The target is a putative restriction endonuclease domain-containing protein from Phyllobacteriaceae.

Target sequence: MTALTKPKRIEVGAFLEWAASQDAGRYELVDGKVVAMSPERSRHVDMKMHAWEMLRNAVRDAGLPCFVKGDGMSVTIDEHNSRQPDVSIQCSAVDPEAMVLDEPLLVVEVVSPSSGRSDTGTKVAEYFRIPSIRHYLIIDPYGKLVVRMSRKEEHGAIETSILASGVALFDPPGFSIDVDQLLNA

Starting minibinder: MSEEEELEELLEEMEMFQELRQQLEEQMKKFMKERGESEDDKEFVRLLRKLLKEFQEMYEEFMEELEELKR

Predicted complex (target, then binder):
């Protein structure tokens, strides 16, 4: 078996087959190029897990038929882009054997001040190309704020808000989050 | 994808980023006024400034692509 040849722009189908065959590592596909995901600091992992716990509890408490995933699953943006959100919510059935969330409703990125990556704005465009997306949350646990971008429907206007305290409603699917608790992990 | 579909998607993304940028600026001003914090608070505003810069850069890129499609 030869090493994987590096074509100029890898397609997402080939990327997913390749990633599934790897013994270790997690990867994204960015503009047709494979990008390995780096190990994370303890604090960053804690913040991601806290966000996951808060969202999972909110969905459960609202009685919603939704699945809340931590990192590790991919979402397909288009034929040359595949991302792994820090937290994802899907309110339709999830195949237990799937590596890809096919109808994500909400995705989360937890950022840190030392992040060298400057593609946060690019991800806004990317995620909202996914028909099922209704909310994109950028959580800054150091600055103690959330930037939320939301739409009510696939082709609806996107509204931006900055959340730092109080209770925030996420509709769809109809759950609420105590922002003070979300930001005080 | 046809050139017509590319133009429509480009225009939609340009409009989206203009609206997001404007909304973010308005929300930032409101948020800072309510908290009594200055724009010099580096930790608080770092994400917001980064997003505003990225939205402006993407808008400029879209304008260049739009001009190429109009040729």
């Amino acid at each position: 078996m030869t090493a994987l040849t590096k074509p100029k722009r890898i397609e997402v189908g080939a990327f997913l087959e390749w990633a599934a065959s790897q013994d270790a590592g997690r990867y994204e596909l960015v503009d047709g190029k494979v990008v390995a995901m780096s190990p994370e600091r303890s604090r960053h992992v804690d913040m991601k897990m806290h966000a996951w716990e808060m969202l999972r509890n909110a969905v459960r408490d609202a009685g919603l038929p939704c699945f809340v995933k931590g990192d590790g699953m991919s979402v397909t943006i288009d034929e040359h882009n595949s991302r792994q959100p820090d937290v994802s919510i899907q309110c339709s059935a999830v195949d237990p054997e799937a590596m890809v969330l096919d109808e994500p409703l909400l995705v989360v990125e937890v950022v840190s001040p030392s992040s060298g990556r400057s593609d946060t704005g690019t991800k806004v465009a990317e995620y909202f190309r996914i028909p099922s997306i209704r909310h994109y949350l950028i959580i800054d646990p150091y600055g103690k704020l959330v930037v939320r971008m939301s739409r009510k429907e696939e082709h609806g206007a996107i509204e931006t808000s900055i959340l730092a305290s109080g209770v925030a409603l996420f509709d769809p699917p109809g759950f609420s989050i105590d922002v003070d608790q979300l930001l005080n992990a | 994808m046809s050139e017509e579909e590319e133009l429509e998607e480009l225009l939609e993304e340009m409009e989206m980023f203009q609206e997001l940028r404007q909304q973010l600026e308005e929300q930032m001003k409101k948020f800072m006024k309510e908290r009594g914090e200055s724009e010099d608070d580096k930790e608080f505003v770092r994400l917001l400034r980064k997003l505003l810069k990225e939205f402006q850069e993407m808008y400029e890129e879209f304008m260049e692509e739009l001009e190429e499609l109009k040729r």

All structures and binding effects here are computed, and would need confirming at the bench.

I'd call the first trial, Leu51→Phe/Phe55→Leu on the binder's second helix, a big loser for predicted binding. Leu51 sits against target Thr120, Ile138 and Val147. Phe51 gives up Val147 and spreads onto Gly121, Val124 and Met149, the target patch Phe55 covered, while Leu55 only grazes Gly121. Moving the ring one turn along the helix seems a poor way to fill this largely nonpolar surface.

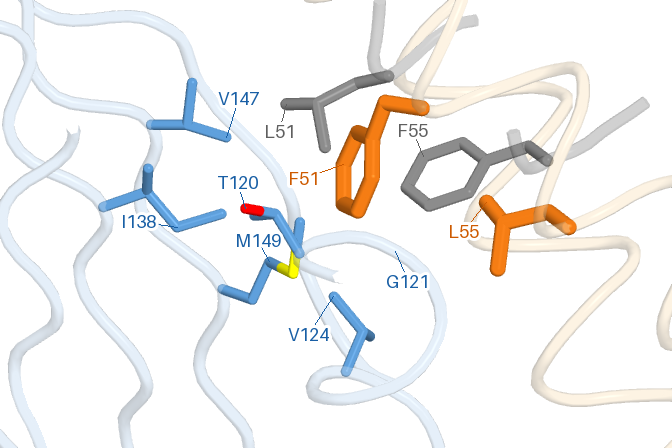
Leu51→Phe/Phe55→Leu, with old side chains gray, new ones orange, and target residues including Val124, Ile138 and Met149 blue. These views use one predicted model apiece and draw its polar contacts as dashes; only those that persist from model to model count as bonds in the text.

Predicted binding with Arg35→Glu/Glu54→Leu worsens sharply, and the variant cannot be placed reliably. In the parent, loop residue Arg35 only brushes target Ala164, whereas Glu54 hydrogen-bonds to the target backbone at Thr120 and Gly121. A leucine side chain cannot do that, so I suspect position 54, though the charge reversal may contribute.

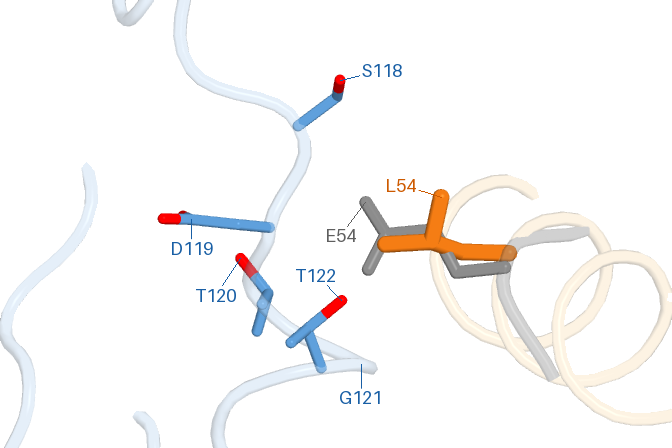
Glu54→Leu, laid onto the parent's pose, beside target Thr120 and Gly121.

Should Asp40→Pro/Met58→Ile be adopted, the target is expected to be held more tightly. Neither residue at 40 makes a lasting contact, and Ile58 keeps target Gly121 while dropping Thr122, so the contacts don't explain the gain. Proline might steady the start of the second helix. This variant becomes the parent.

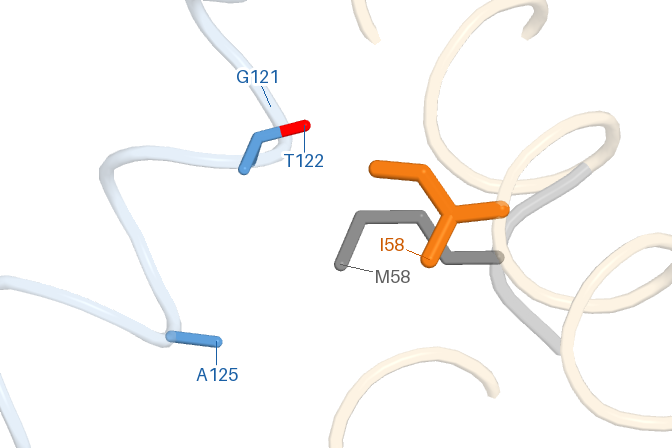
Met58→Ile beside target Gly121, Thr122 and Ala125.

The modelled interaction of the Gln23→Thr/Glu43→Phe variant loses a lot of strength against the parent. Gln23, on the first helix, hydrogen-bonds to the backbone of a target strand at Ile158 and Thr160; the shorter threonine bonds only to Thr160. Phe43, like the glutamate, merely skims target Asp140, Tyr142 and Gly143, so its ring appears to find little to bury against.

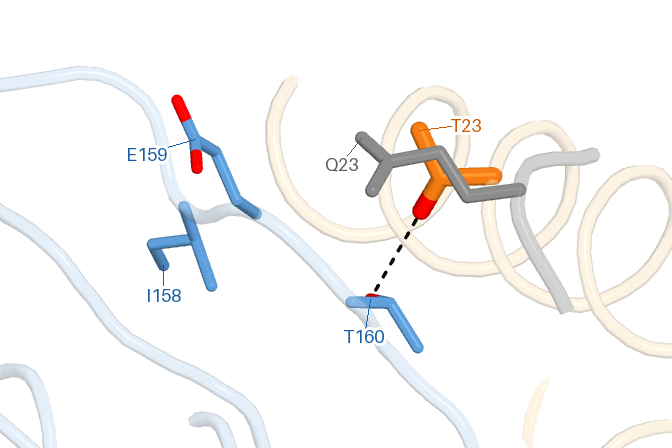
Gln23→Thr against target Ile158, Glu159 and Thr160.

Predicted affinity after Phe17→Tyr/Leu51→Phe/Phe55→Tyr: greatly reduced. Tyr17 adds a hydrogen bond to the backbone of target Ala125, but the binder shifts. Phe51 leaves target Thr120, Ile138 and Val147 for the patch Phe55 occupied, and Tyr55 has no stable contact. Again, a ring at 51 seems to compete for its neighbour's place.

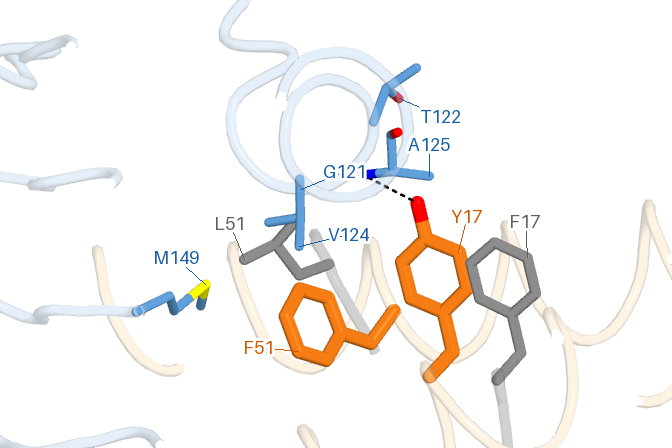
Leu51→Phe and Phe17→Tyr near target Val124, Ala125 and Met149, with the old binder laid onto the new pose.

I'd call Leu11→Gln/Gln23→Thr a loser for predicted binding. Position 11 has no steady target partner either way. Thr23 still touches target Thr160 but lacks glutamine's backbone hydrogen bonds, a plausible cost even though binder Leu20 picks up target Met149.

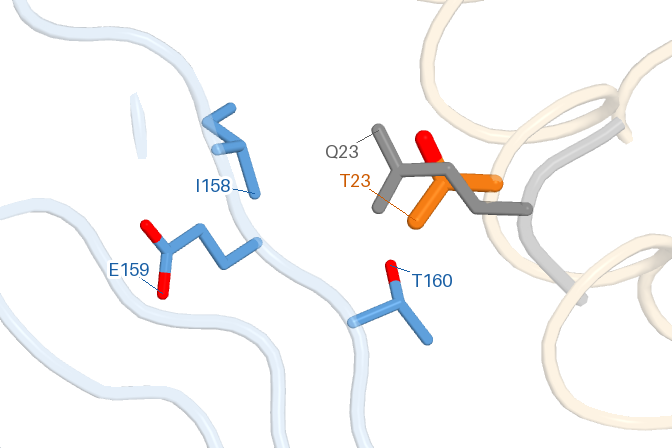
Gln23→Thr alongside the target strand from Ile158 to Thr160.

Computed binding with Arg46→Glu/Leu47→Glu worsens considerably. Position 46 lets go of target Pro113, while position 47 loses the hydrophobic target residues Ile138 and Val147 and puts a negative charge beside Asp140. Repulsion and lost packing probably outweigh a new salt bridge between binder Glu57 and target Arg117.

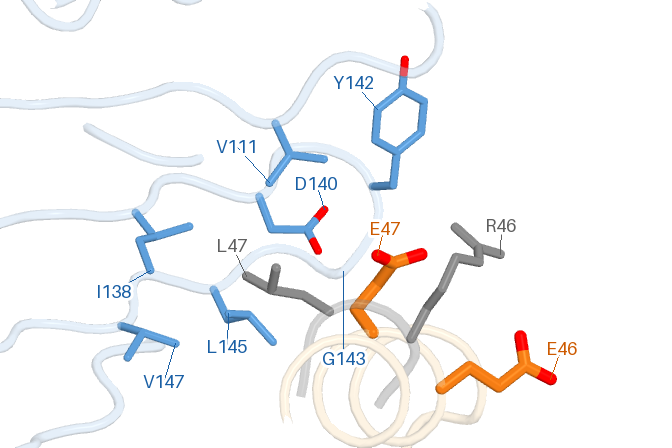
Arg46→Glu/Leu47→Glu near target Ile138, Asp140, Tyr142 and Val147.

Should Gln23→Glu/Glu43→Ile/Glu68→Met be adopted, the target is predicted to be held far more weakly. Glu23 hydrogen-bonds to target Thr160 but loses the Ile158 backbone, perhaps because a carboxylate cannot donate a hydrogen bond as an amide can. Position 43 stays marginal, and position 68 loses a faint contact with target Thr2. The blame can't be assigned to one change.

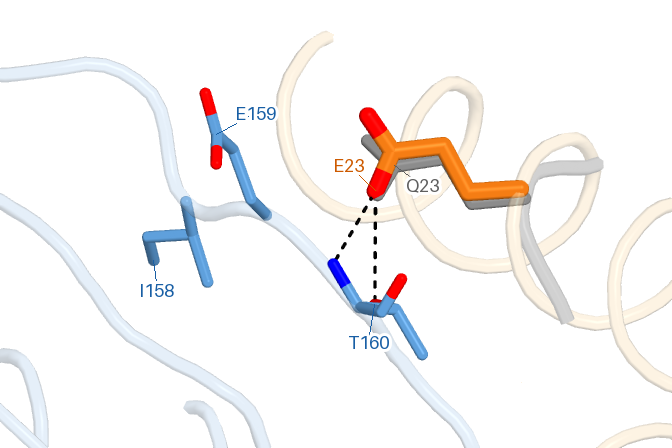
Gln23→Glu beside target Ile158, Glu159 and Thr160.

The interaction made by the Arg46→Lys/Leu47→Asp variant loses much of the parent's predicted strength. Lysine preserves the charge at 46 but not the contact with target Pro113. Asp47 repeats the glutamate pattern, sitting near target Asp140 and abandoning Ile138 and Val147. An acid looks unsuitable here, although both trials also remove Arg46.

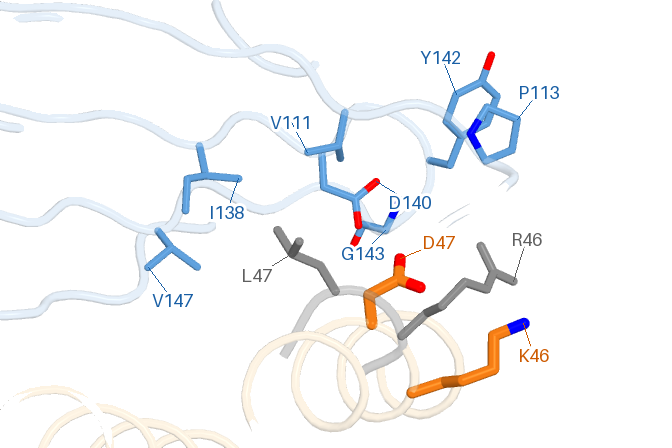
Arg46→Lys/Leu47→Asp near target Pro113, Ile138, Asp140 and Val147.

Computed affinity after Gln23→Thr/Leu51→Met: improved. Met51 keeps target Thr120 and Ile138 and trades Val147 for Gly121, while Thr23 hydrogen-bonds to target Thr160 in place of glutamine's backbone bonds. The binder shifts, shedding some contacts but bringing its Met16, Phe17 and Glu19 onto target Phe128, Arg129 and Ala157, respectively. Since Thr23 appears in two earlier losers, I suspect flexible methionine, or the pairing, permits a better fit. Both changes carry forward.

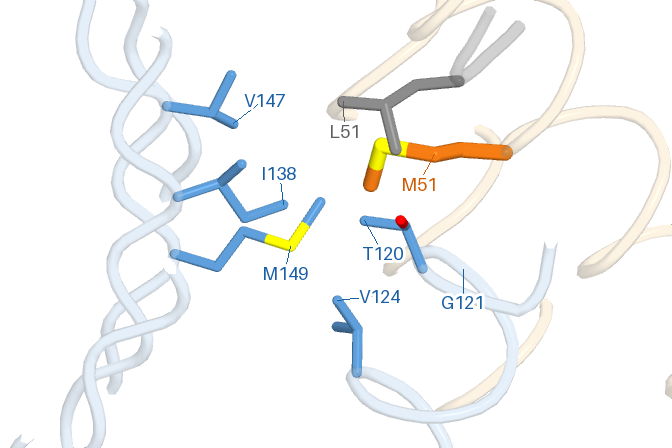
Leu51→Met among target Thr120, Gly121, Ile138 and Val147.

I'd call Leu20→Pro/Glu54→Asp a heavy loser for predicted binding, with no dependable placement on the target. The parent's Leu20 rests on target Val124, Phe128 and Ile158, and its Glu54 now hydrogen-bonds to target Gly121 and Thr122. Proline probably disrupts the first helix, and aspartate may be too short to keep those bonds.

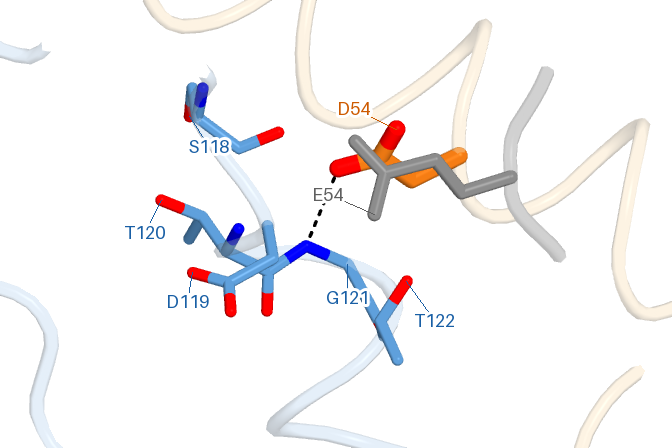
Glu54→Asp beside target Asp119, Gly121 and Thr122.

Modelled binding with Glu13→Asp/Phe17→Tyr/Phe31→Lys worsens greatly, and again the bound arrangement is uncertain. In the parent, Glu13 grazes target Arg129, Phe17 lies on target Ala125 and Arg129, and Phe31 covers target Leu145 and Ile162. A charge facing that last, greasy pair is an obvious suspect, but Tyr17 has also appeared in a loser before.

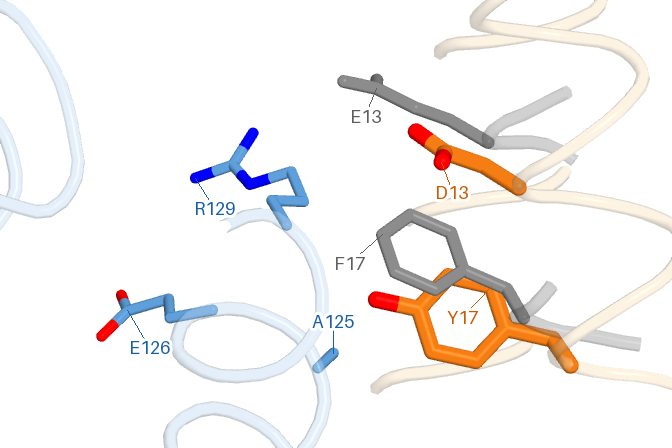
Glu13→Asp and Phe17→Tyr, laid onto the parent's pose, near target Ala125, Glu126 and Arg129.

Should Glu12→Asp/Phe31→Leu/Phe55→Leu be adopted, the expected hold on the target is much weaker. Position 12 loses only a glancing contact with target His155. Leu31 keeps target Leu145 but not Ile162, and Leu55 pulls away from target Val124 and Met149. Leucine preserves the hydrophobic character but apparently lacks the rings' reach.

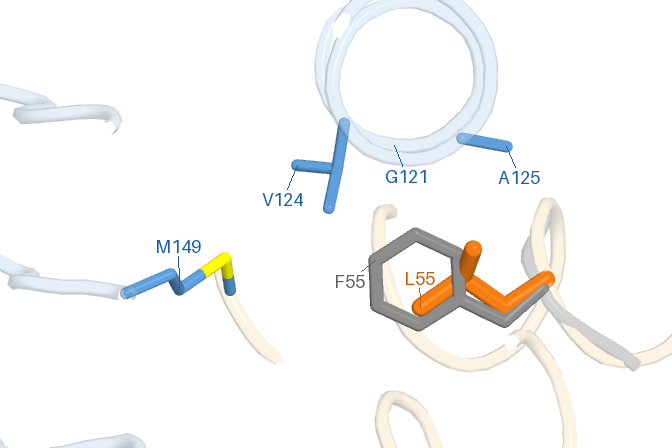
Phe55→Leu facing target Gly121, Val124, Ala125 and Met149.

The predicted interaction of the Pro40→Ser/Met51→Phe variant falls far below the parent's, and no trustworthy pose emerges. In the parent, Pro40 now touches target Tyr142, and Met51 fits against target Thr120, Gly121 and Ile138. Serine may loosen the helix start, and a rigid ring may not fit where methionine does.

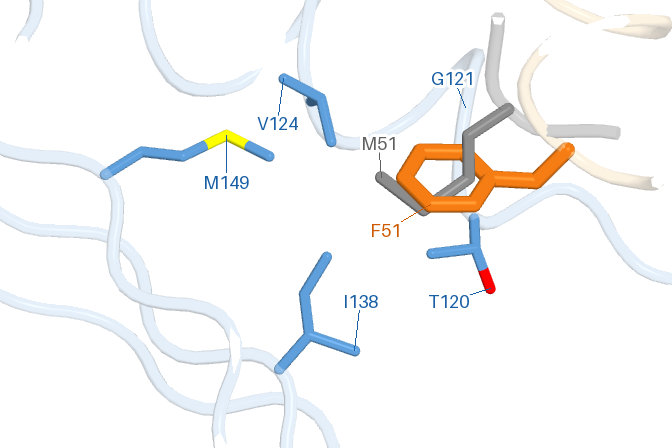
Met51→Phe among target Thr120, Gly121, Val124 and Ile138.

Predicted affinity after Met16→Leu/Glu19→Asn/Glu54→Gln: improved. Leu16 keeps target Phe128 and Arg129 and adds Ile158. Asn19 gives up target Ala157 but retains the hydrogen bond to the Ile158 backbone. Gln54 keeps the backbone bonds to target Gly121 and Thr122, and exchanges the bond to Thr122's side chain for one to Ser118's backbone, plausibly because an amide both donates and accepts. No change is tested alone, and all three pass into the new parent.

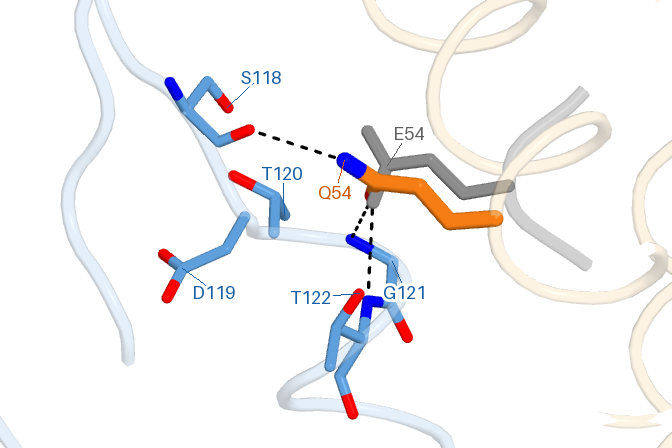
Glu54→Gln beside the target stretch from Ser118 to Thr122.

I'd call Leu24→Phe/Pro40→Glu/Phe44→Tyr a big loser for modelled binding. Phe24 settles onto target Met149, Thr160 and Ile162, where leucine made little contact. However, Glu40 loses target Tyr142, and Tyr44 leaves target Asp140, Val147 and Ile162 for Gly143, keeping Leu145. Binder Leu16 also comes off target Phe128 and Arg129. The hydroxyl may suit the nonpolar patch poorly, or the bulk at 24 may lever the first helix away.

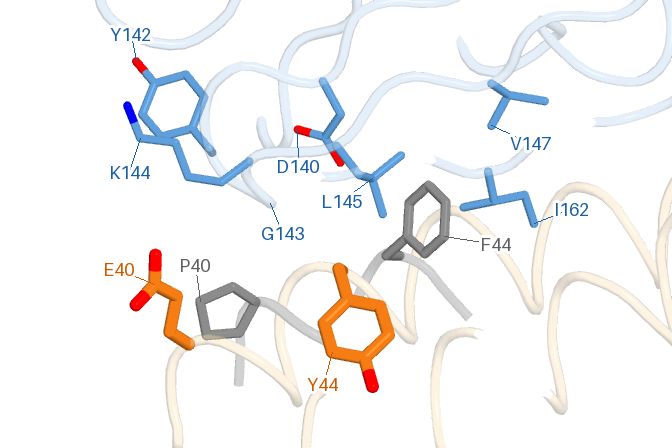
Pro40→Glu and Phe44→Tyr near target Tyr142, Leu145, Val147 and Ile162.

The best design overall carries Met16→Leu/Glu19→Asn/Gln23→Thr/Asp40→Pro/Leu51→Met/Glu54→Gln/Met58→Ile. It has a confidently modelled interface and is predicted to bind far better than the start.

Final sequence: MSEEEELEELLEEMELFQNLRQTLEEQMKKFMKERGESEPDKEFVRLLRKMLKQFQEIYEEFMEELEELKR

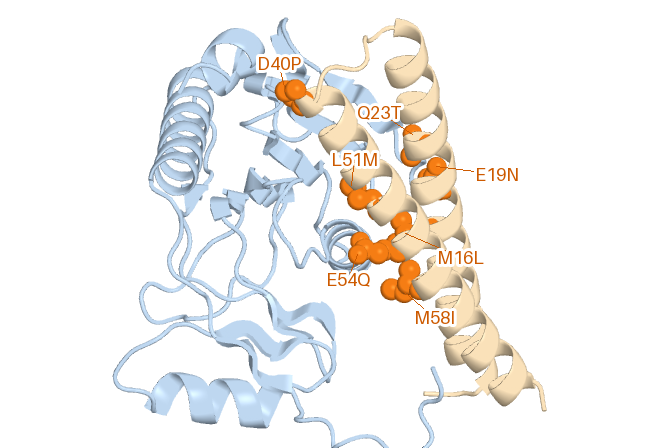
The final complex, with the target pale blue, the binder pale orange and side chains that differ from the start as orange spheres.

For this target, the predictions favor a broad hydrophobic face built from both binder helices. Leu16, Phe17 and Leu20 cover the target helix around Ala125, Phe128 and Arg129. Phenylalanines at 31 and 44 cover target Leu145 and Ile162, and another at 55 reaches target Val124 and Met149. Nonpolar, nonaromatic side chains are favored at 47 and 51, with Pro40 resting on target Tyr142. Alongside that face, the predictions favor neutral polar groups that bond to the target's backbone: binder Asn19 and Thr23 at Ile158 and Thr160, and binder Gln54 at Ser118, Gly121 and Thr122.

They disfavor variants with phenylalanine at 51, leucine or tyrosine at 55, an acid at 47 near target Asp140, leucine or aspartate at 54, proline at 20, or replacements for the phenylalanines at 17, 31 and 44. Each preference is inferred from combined changes, and as Thr23 shows, a residue found in losing variants can still belong in the best one.